Antibody design against a Rap1a immunity protein domain-containing protein

The target was a Rap1a immunity protein domain-containing protein from a Betaproteobacteria bacterium: MLGVTCLALLGLFKDAHAAKSIRFLTAGELQSSLLSESENIRFNGRNYIMGVVDALMLTKASPVCMDEKTEINAITDLIRLQMQQRPDLLRYNAASVVREVMVANFPCV

The starting antibody Fv, numbered sequentially along each chain, was: VH: QVQLQESGPGLVKPSETLSLTCTVSGYTMKSDDLWNWIRQPFGKGLEWMGYIDYDGDAYFNPSLKNRVTISRDTSKNQFSLKLSSVTAADTAVYYCARGTFMGGMDYWGQGTTVTVSS VL: DIQMTQSPSSLSASVGDRVTITCRASQDIYNALNWYQQKPGKAPKLLIYYTSNLESGVPSRFSGSGSGTDYTFTISSLQPEDIATYFCQQYKTDVRTFGGGTKLEIK

Computed backbone of the complex, before any changes:
Amino acid sequence: MLGVTCLALLGLFKDAHAAKSIRFLTAGELQSSLLSESENIRFNGRNYIMGVVDALMLTKASPVCMDEKTEINAITDLIRLQMQQRPDLLRYNAASVVREVMVANFPCV
Amino acid sequence: QVQLQESGPGLVKPSETLSLTCTVSGYTMKSDDLWNWIRQPFGKGLEWMGYIDYDGDAYFNPSLKNRVTISRDTSKNQFSLKLSSVTAADTAVYYCARGTFMGGMDYWGQGTTVTVSS
Amino acid sequence: DIQMTQSPSSLSASVGDRVTITCRASQDIYNALNWYQQKPGKAPKLLIYYTSNLESGVPSRFSGSGSGTDYTFTISSLQPEDIATYFCQQYKTDVRTFGGGTKLEIK
């Protein structure tokens, strides 16, 4: 009985684990940090965006082509605005949303 | 090379359920992909039916609500469409397509014709 | 949902002509608009995403512009292989909406 029950439960846990992707931060959590009354929390959100953008620019065939004069505050403001205009994005992984916003606004010719 | 292929019965009787599967090859479904179904009656325009995201959350054209179900099986790299209570008006070419949140639908299947007839 | 009004519904032009197709959204879509080409018997092909970005491999004679509710697709010099139906598509919300299409023919 216990052995059979354990196998059945493992099957149920296997199905449950396949239901969701693994992610550390949602776009909604990023938005909350960018809108926080705490300067430290806002800084964490900005640094998250910088990390994602830096990683995108390190890719040999990067899909993002920015003018070298583009400033991080302009990027941060763009991402915040796009999330406000598109609340449907808030449930998705923050890094994916940042990447997609960057690709859409800074395409390579 | 990414390829999408629709499969399913080409003939469906009125009032029954239309069921199609899209098989994705040359590409593993990723968390930022949106998996779409689009249909086109002969000589008419394109109608977006819905999409399913990687997490299994689906969104539908309001004109088709209560009739459309979209599901996916990431272990088989597939996603599926069911359209209930079909009529002759549902006769169309059905396409599956990959898209993203901010981009267009960049890969499409070749399309499969479904005819609703007795 | 957001309605897309595409015009004209059909268009006849000569090789070398400048061709312009427009789409109007029922509300501001903040540049969330794509353009597709569909040749007879084929699936649609993405040409332009996010209003003005050319998809890889798309010839430079194709362009897109616009903002707010009004968007324009242009072929600068029509070629014989451009015979197709063209569709705009908005994605401002979860619900996607195509324009009615523009059938382009060569005179």
């Amino acid at each position: 009985m216990l052995g059979v029950t354990c196998l059945a439960l493992l099957g149920l846990f296997k199905d449950a684990h396949a239901a969701k992707s693994i992610r550390f931060l949602t776009a909604g959590e990023l938005q909350s940090s960018l809108l926080s009354e705490s300067e430290n929390i806002r800084f964490n959100g900005r640094n998250y965006i910088m990390g994602v953008v830096d990683a995108l620019m390190l890719t040999k065939a990067s899909p993002v082509c920015m003018d070298e004069k583009t400033e991080i505050n302009a990027i941060t403001d763009l991402i915040r605005l796009q999330m406000q205009q598109r609340p449907d994005l808030l449930r998705y992984n923050a890094a994916s949303v940042v990447r997609e916003v960057m690709v859409a606004n800074f395409p390579c010719v | 090379q990414v390829q999408l292929q629709e499969s399913g019965p080409g003939l469906v009787k009125p009032s029954e359920t239309l069921s199609l599967t899209c098989t994705v090859s040359g590409y593993t479904m990723k968390s930022d992909d949106l998996w779409n179904w689009i249909r086109q009656p002969f000589g008419k325009g394109l109608e977006w039916m819905g999409y399913i995201d990687y997490d299994g959350d689906a969104y539908f054209n309001p004109s088709l609500k209560n009739r459309v179900t979209i599901s996916r099986d990431t272990s088989k790299n597939q996603f599926s469409l069911k359209l209930s209570s079909v009529t002759a008006a549902d006769t169309a070419v059905y396409y599956c397509a990959r898209g993203t949140f901010m981009g267009g639908m960049d890969y499409w299947g070749q399309g499969t014709t479904v005819t609703v007839s007795s | 949902d957001i309605q897309m009004t595409q015009s004209p519904s059909s268009l006849s032009a000569s090789v070398g002509d400048r061709v312009t197709i427009t789409c109007r959204a029922s509300q501001d879509i903040y540049n969330a608009l794509n353009w597709y080409q569909q040749k007879p018997g084929k699936a649609p092909k993405l040409l332009i995403y996010y209003t003005s970005n050319l998809e890889s491999g798309v010839p430079s004679r194709f362009s897109g512009s616009g903002s707010g509710t009004d968007y324009t697709f242009t072929i600068s010099s029509l070629q014989p292989e451009d015979i197709a139906t063209y569709f705009c598509q908005q994605y401002k919300t979860d619900v996607r909406t195509f324009g009615g299409g523009t059938k382009l023919e060569i005179k």

Nothing was tested at the bench; all structures and effects on binding were a model's predictions.

The first candidate changed light-chain Thr93 to Asn in CDR-L3, where the threonine had grazed target Asp88. This brought a predicted gain, and the candidate became the incumbent. The asparagine only brushed target Arg86 and Asp88, which explained little, although a new hydrogen bond from the backbone of heavy-chain Met102 to target Glu100 suggested an indirect effect.

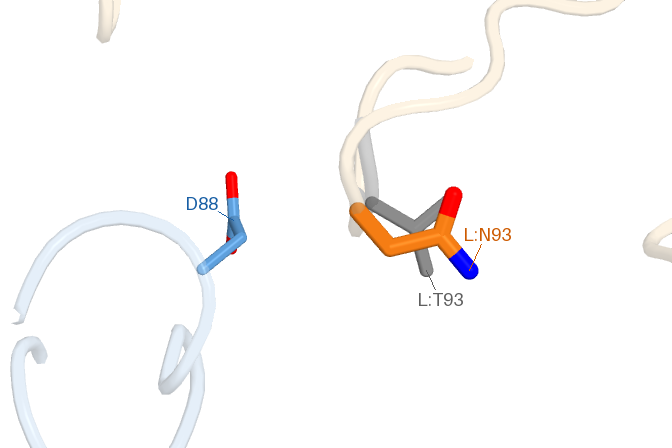
Light-chain Thr93 to Asn is shown near target Asp88, with the old side chain gray, the new one orange and the target blue. The close-ups each come from a single predicted structure, whose polar contacts are dashed; the text follows the consensus of the predictions, so the two can differ.

Heavy-chain Asp53 to Glu and Tyr54 to Trp were tried together in CDR-H2. The aspartate had rested against target Tyr92 and hydrogen-bonded to it, while the tyrosine lay on target Ser21. The result was a predicted loss. The longer glutamate kept those contacts and added a salt bridge to target Arg91, but the tryptophan only skimmed target Ala19 and Ser21. Heavy-chain Asp55 lost its salt bridge to target Arg23, and heavy-chain Met102 its bond to target Glu100, so the added bulk may have unsettled the fit.

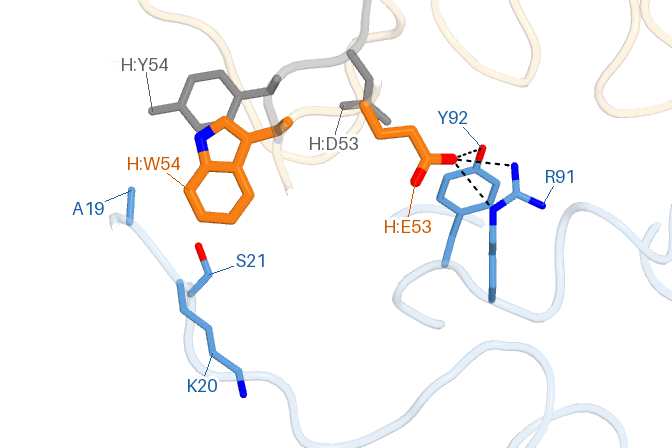
Heavy-chain Asp53 to Glu and Tyr54 to Trp are shown with target Ala19, Lys20, Ser21, Arg91 and Tyr92.

Heavy-chain Tyr59 to Val replaced a CDR-H2 residue that lay against target Arg91 and hydrogen-bonded to it. A large predicted loss followed. Valine hardly reached the arginine, and heavy-chain Tyr51 also lost its bond to it. A short, branched side chain was probably a poor substitute for the broad aromatic face that suits arginine.

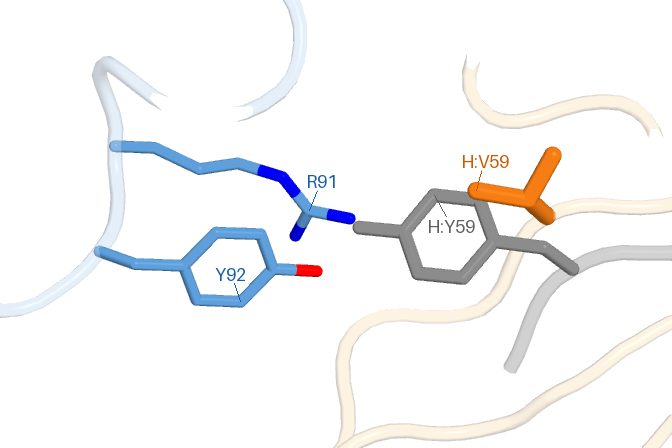
Heavy-chain Tyr59 to Val is shown with target Arg91 and Tyr92.

In CDR-L2, light-chain Tyr50 to Val changed a residue that hydrogen-bonded to target Gln82 and covered target Ala104. The predicted loss was large. Valine still met the alanine but had no hydroxyl for the glutamine, and light-chain Asn53 came away from target Pro107. The tyrosine's reach and polar tip seemed to matter.

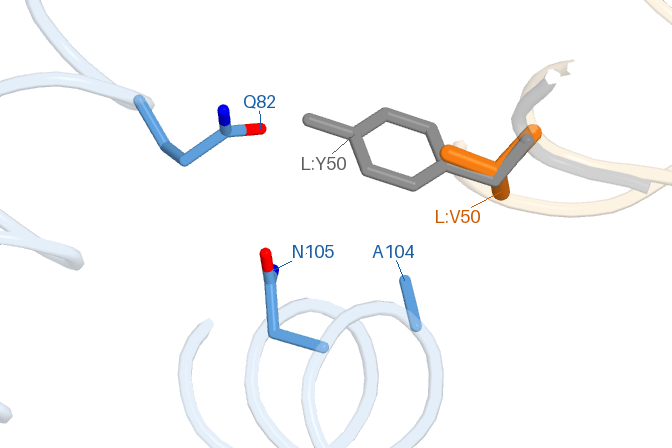
Light-chain Tyr50 to Val is shown with target Gln82, Ala104 and Asn105.

The next candidate combined heavy-chain Asp32 to Tyr in CDR-H1 with heavy-chain Gly103 to Ile in CDR-H3. The aspartate had formed a salt bridge with target Arg99 but sat near the like charge of target Glu100, which the glycine grazed. The pair gave a predicted gain and was carried forward. The tyrosine lay across target Ser96, Arg99 and Glu100, the isoleucine met target Val103, and heavy-chain Ser31 gained a hydrogen bond to target Ser96. Less repulsion and more nonpolar contact plausibly outweighed the polar links lost here and in CDR-H2, though neither replacement was tested alone.

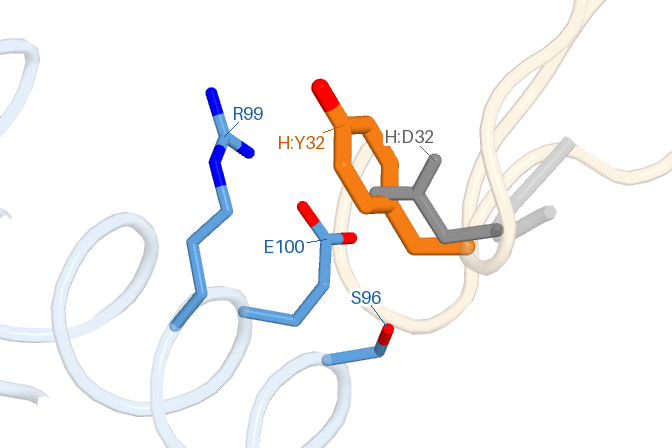
Heavy-chain Asp32 to Tyr is shown with target Ser96, Arg99 and Glu100.

Light-chain Ala32 to Asn in CDR-L1 came with light-chain Lys92 to Ser in CDR-L3. The alanine had made no lasting contact, and the lysine had bonded to target Arg86 through its backbone. With a predicted gain, this candidate became the incumbent. Serine preserved the backbone bond, and asparagine added a hydrogen bond to the same arginine. The new bond, the removal of a positive charge near that arginine, or both may have helped.

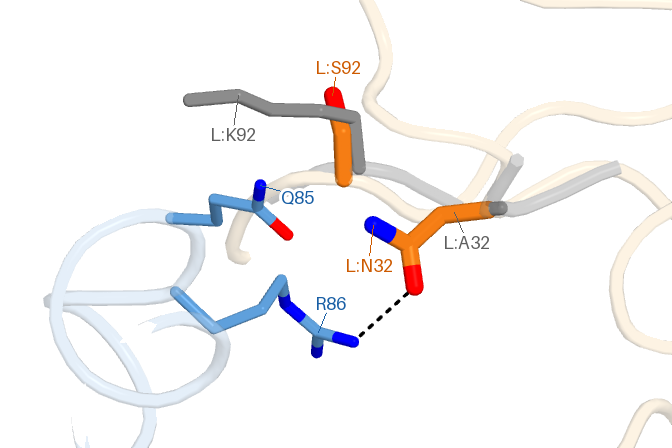
Light-chain Ala32 to Asn and Lys92 to Ser are shown with target Gln85 and Arg86.

Light-chain Asn32 to Gly and Asn53 to Phe came next. The former asparagine had bonded to target Arg86; the latter, in CDR-L2, had bonded to the backbone of target Ala104 and leaned on target Pro107. The outcome was a large predicted loss. Glycine made no stable contact, and phenylalanine lay against target Asn105 and Pro107 without the backbone bond. The missing hydrogen bonds were a likely cause, along with lost contact between heavy-chain Ile103 and target Val103 and between light-chain Tyr50 and target Ala104.

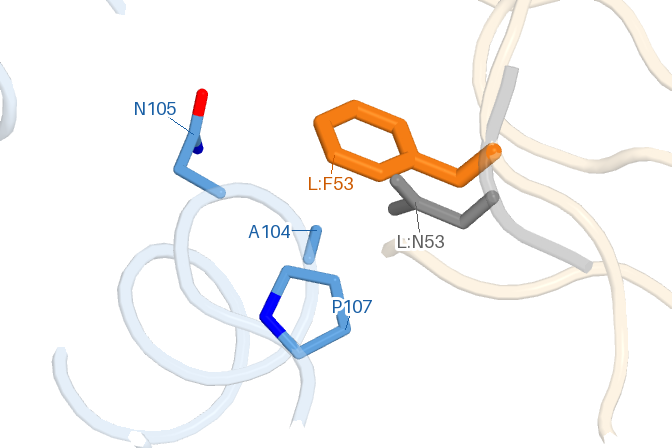
Light-chain Asn53 to Phe is shown with target Ala104, Asn105 and Pro107.

Heavy-chain Asp55 to His was paired with heavy-chain Tyr59 to Phe in CDR-H2. The aspartate had hydrogen-bonded with target Lys20 and Ser21, and the tyrosine with target Arg91. Predicted binding was about unchanged, and the incumbent stayed. Histidine traded its predecessor's bonds for contact with target Tyr92, while phenylalanine remained against the arginine without a hydrogen bond. The ring at heavy-chain position 59 thus seemed more important than the hydroxyl, unless the replacements offset each other.

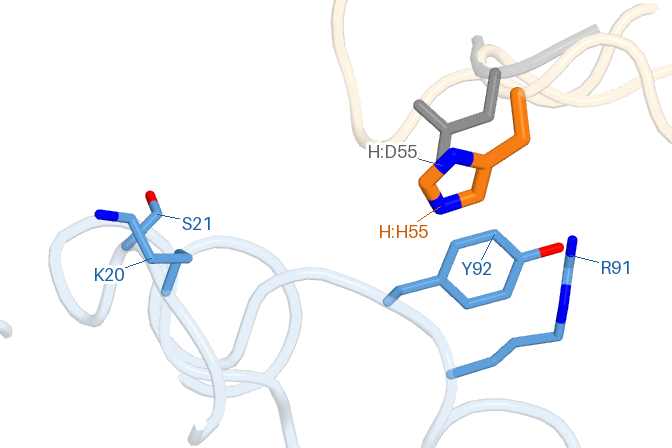
Heavy-chain Asp55 to His is shown with target Lys20, Ser21, Arg91 and Tyr92.

Another candidate carried heavy-chain Phe101 to His and light-chain Asn32 to Asp. The CDR-H3 phenylalanine had nestled among target Leu89, Tyr92, Ser96, Val97 and Glu100, and both its backbone and the asparagine had bonded to target Arg86. This produced a large predicted loss. The antibody could not be placed reliably on the target, so no new contacts could be read. A polar histidine may have suited the largely hydrophobic site poorly, but the aspartate could also have been responsible.

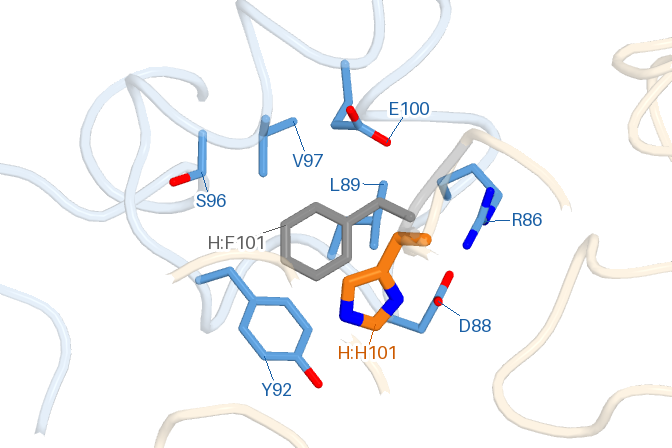
Heavy-chain Phe101 to His is laid onto the incumbent's pose, among target Arg86, Leu89, Tyr92, Ser96, Val97 and Glu100.

Heavy-chain Tyr54 to Thr removed the ring that rested on target Ser21. The prediction hardly moved, and the replacement was not kept. Threonine made no persistent contact, suggesting that the ring had contributed little.

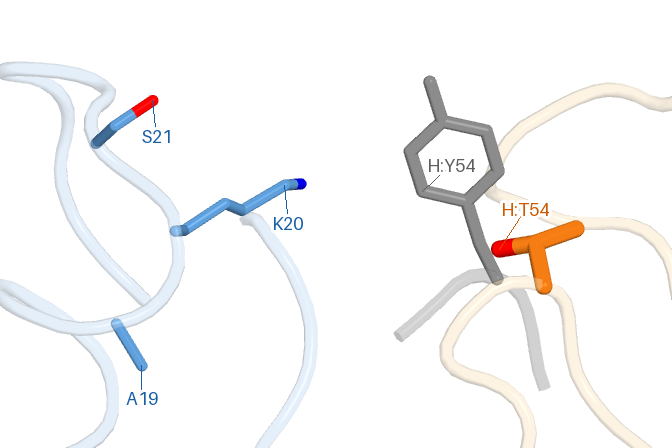
Heavy-chain Tyr54 to Thr is shown with target Ala19, Lys20 and Ser21.

Light-chain Asn53 to Asp was combined with light-chain Tyr91 to Thr. The asparagine had engaged target Ala104 and Pro107, and the backbone of the CDR-L3 tyrosine had bonded to target Arg86. Together they caused a large predicted loss. The antibody shifted on the target, with the aspartate bonding to target Asn93 and the threonine holding no steady contact. Either replacement might have undermined the earlier arrangement.

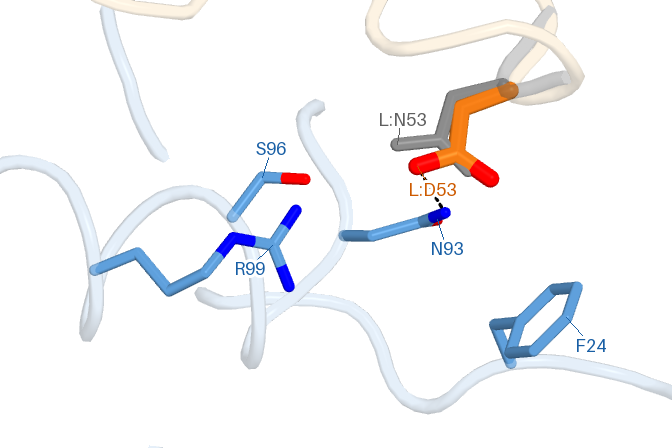
Light-chain Asn53 to Asp is shown with target Phe24, Asn93, Ser96 and Arg99, with the incumbent laid onto the candidate's pose.

Heavy-chain Phe101 to Leu revisited the ring seated among target Leu89, Tyr92, Ser96, Val97 and Glu100. Predicted binding stayed roughly level, leaving the incumbent in place. Leucine no longer reached target Ser96 or Val97, but kept the other contacts and the backbone bonds to target Arg86 and Glu100. A sizeable hydrophobic side chain apparently sufficed without being aromatic.

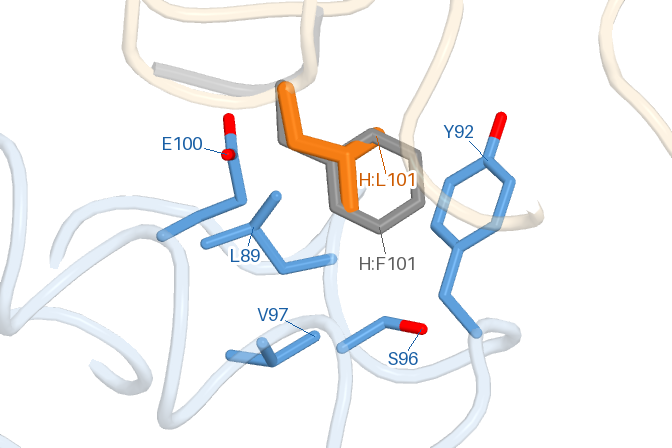
Heavy-chain Phe101 to Leu is shown with target Leu89, Tyr92, Ser96, Val97 and Glu100.

Light-chain Tyr50 to Ser put a small polar residue where the tyrosine had spanned target Gln82 and Ala104. It led to a large predicted loss. Serine held neither partner, and in the heavy chain, Phe101 and Met102 lost their backbone bonds to target Glu100. Taken with the valine result, this suggested that neither a short hydroxyl-bearing side chain nor a small hydrophobic one could stand in for tyrosine.

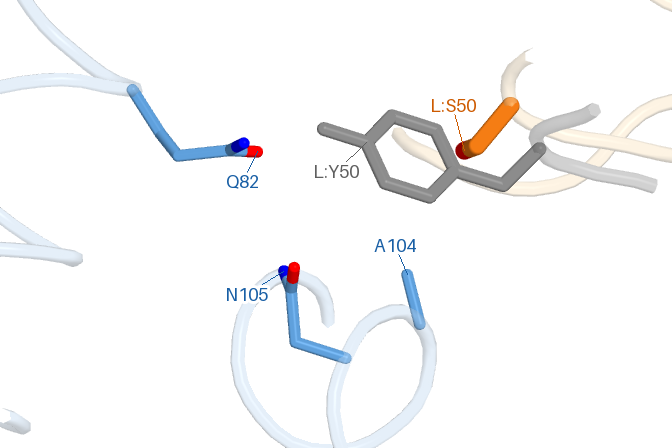
Light-chain Tyr50 to Ser is shown with target Gln82, Ala104 and Asn105.

In the adjoining framework, light-chain Tyr49 to Arg altered a residue in glancing contact with target Val103 and Pro107. The candidate showed a predicted loss. Arginine touched the same residues just as lightly, so the contacts did not explain the result, though a charge may have been unwelcome beside this nonpolar patch.

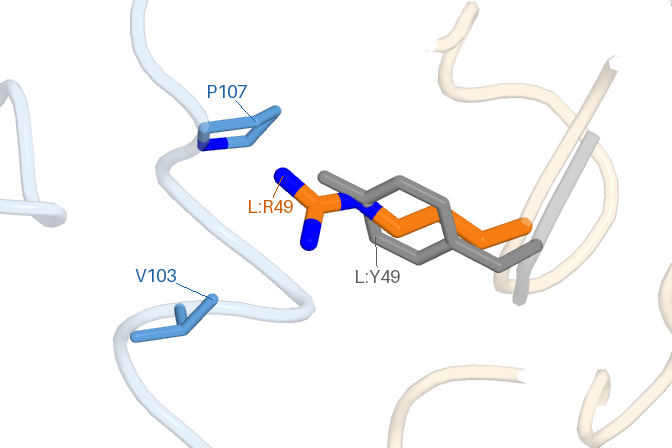
Light-chain Tyr49 to Arg is shown with target Val103 and Pro107.

Heavy-chain Tyr32 to Phe was tried with heavy-chain Tyr59 to Leu. The former tyrosine had covered target Ser96, Arg99 and Glu100, and the latter had held target Arg91. A predicted loss resulted. Phenylalanine gave up contact with the serine, and leucine scarcely reached target Arg91. This fitted a need for a ring at heavy-chain position 59, although the two effects could not be separated.

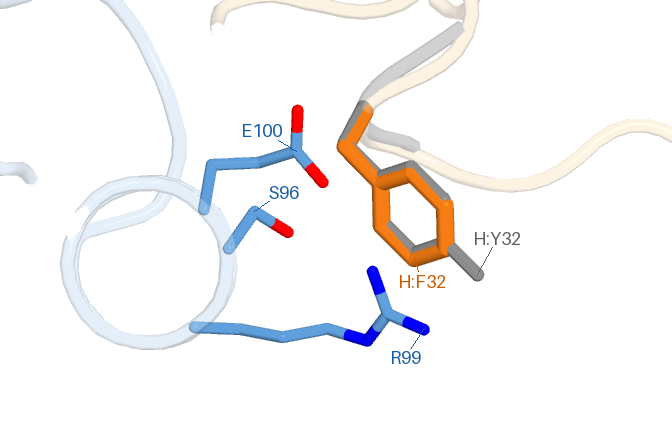
Heavy-chain Tyr32 to Phe is shown with target Ser96, Arg99 and Glu100.

The best design overall carried heavy-chain Asp32 to Tyr and Gly103 to Ile, with light-chain Ala32 to Asn, Lys92 to Ser and Thr93 to Asn. It showed a large predicted gain over the start, with a confidently modelled interface.

Its sequence was: VH: QVQLQESGPGLVKPSETLSLTCTVSGYTMKSYDLWNWIRQPFGKGLEWMGYIDYDGDAYFNPSLKNRVTISRDTSKNQFSLKLSSVTAADTAVYYCARGTFMIGMDYWGQGTTVTVSS VL: DIQMTQSPSSLSASVGDRVTITCRASQDIYNNLNWYQQKPGKAPKLLIYYTSNLESGVPSRFSGSGSGTDYTFTISSLQPEDIATYFCQQYSNDVRTFGGGTKLEIK

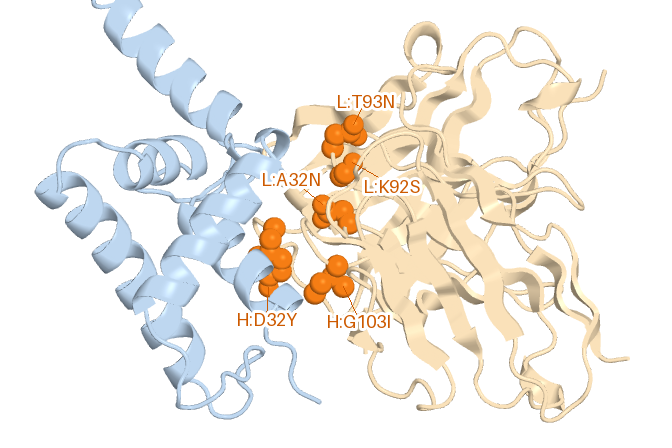
The whole final complex is shown with the target pale blue, the antibody pale orange and the side chains that differ from the start as orange spheres.

The predictions favored a hydrophobic center, with Phe or Leu at heavy-chain position 101 against target Leu89 and Tyr92, and CDR-H3 backbone bonds to target Arg86 and Glu100. Around it, they favored an aromatic ring at heavy-chain position 59 for target Arg91 and tyrosine at light-chain position 50 for target Gln82 and Ala104. Heavy-chain Tyr32 and Ile103 were favored as a pair, bringing uncharged bulk to the target helix from Ser96 to Val103. So were light-chain Asn32 and Ser92, which joined light-chain Asn93 in surrounding target Arg86 with neutral polar groups. Heavy-chain position 54 appeared to tolerate a smaller residue.

The predictions disfavored small side chains at light-chain position 50, aliphatic ones at heavy-chain position 59 and arginine at light-chain position 49. On the weaker evidence of paired replacements, they also argued against histidine at heavy-chain position 101, enlarging heavy-chain positions 53 and 54 together, and giving up the hydrogen bonds that tied light-chain Asn32 and Tyr91 to target Arg86 and light-chain Asn53 to target Ala104.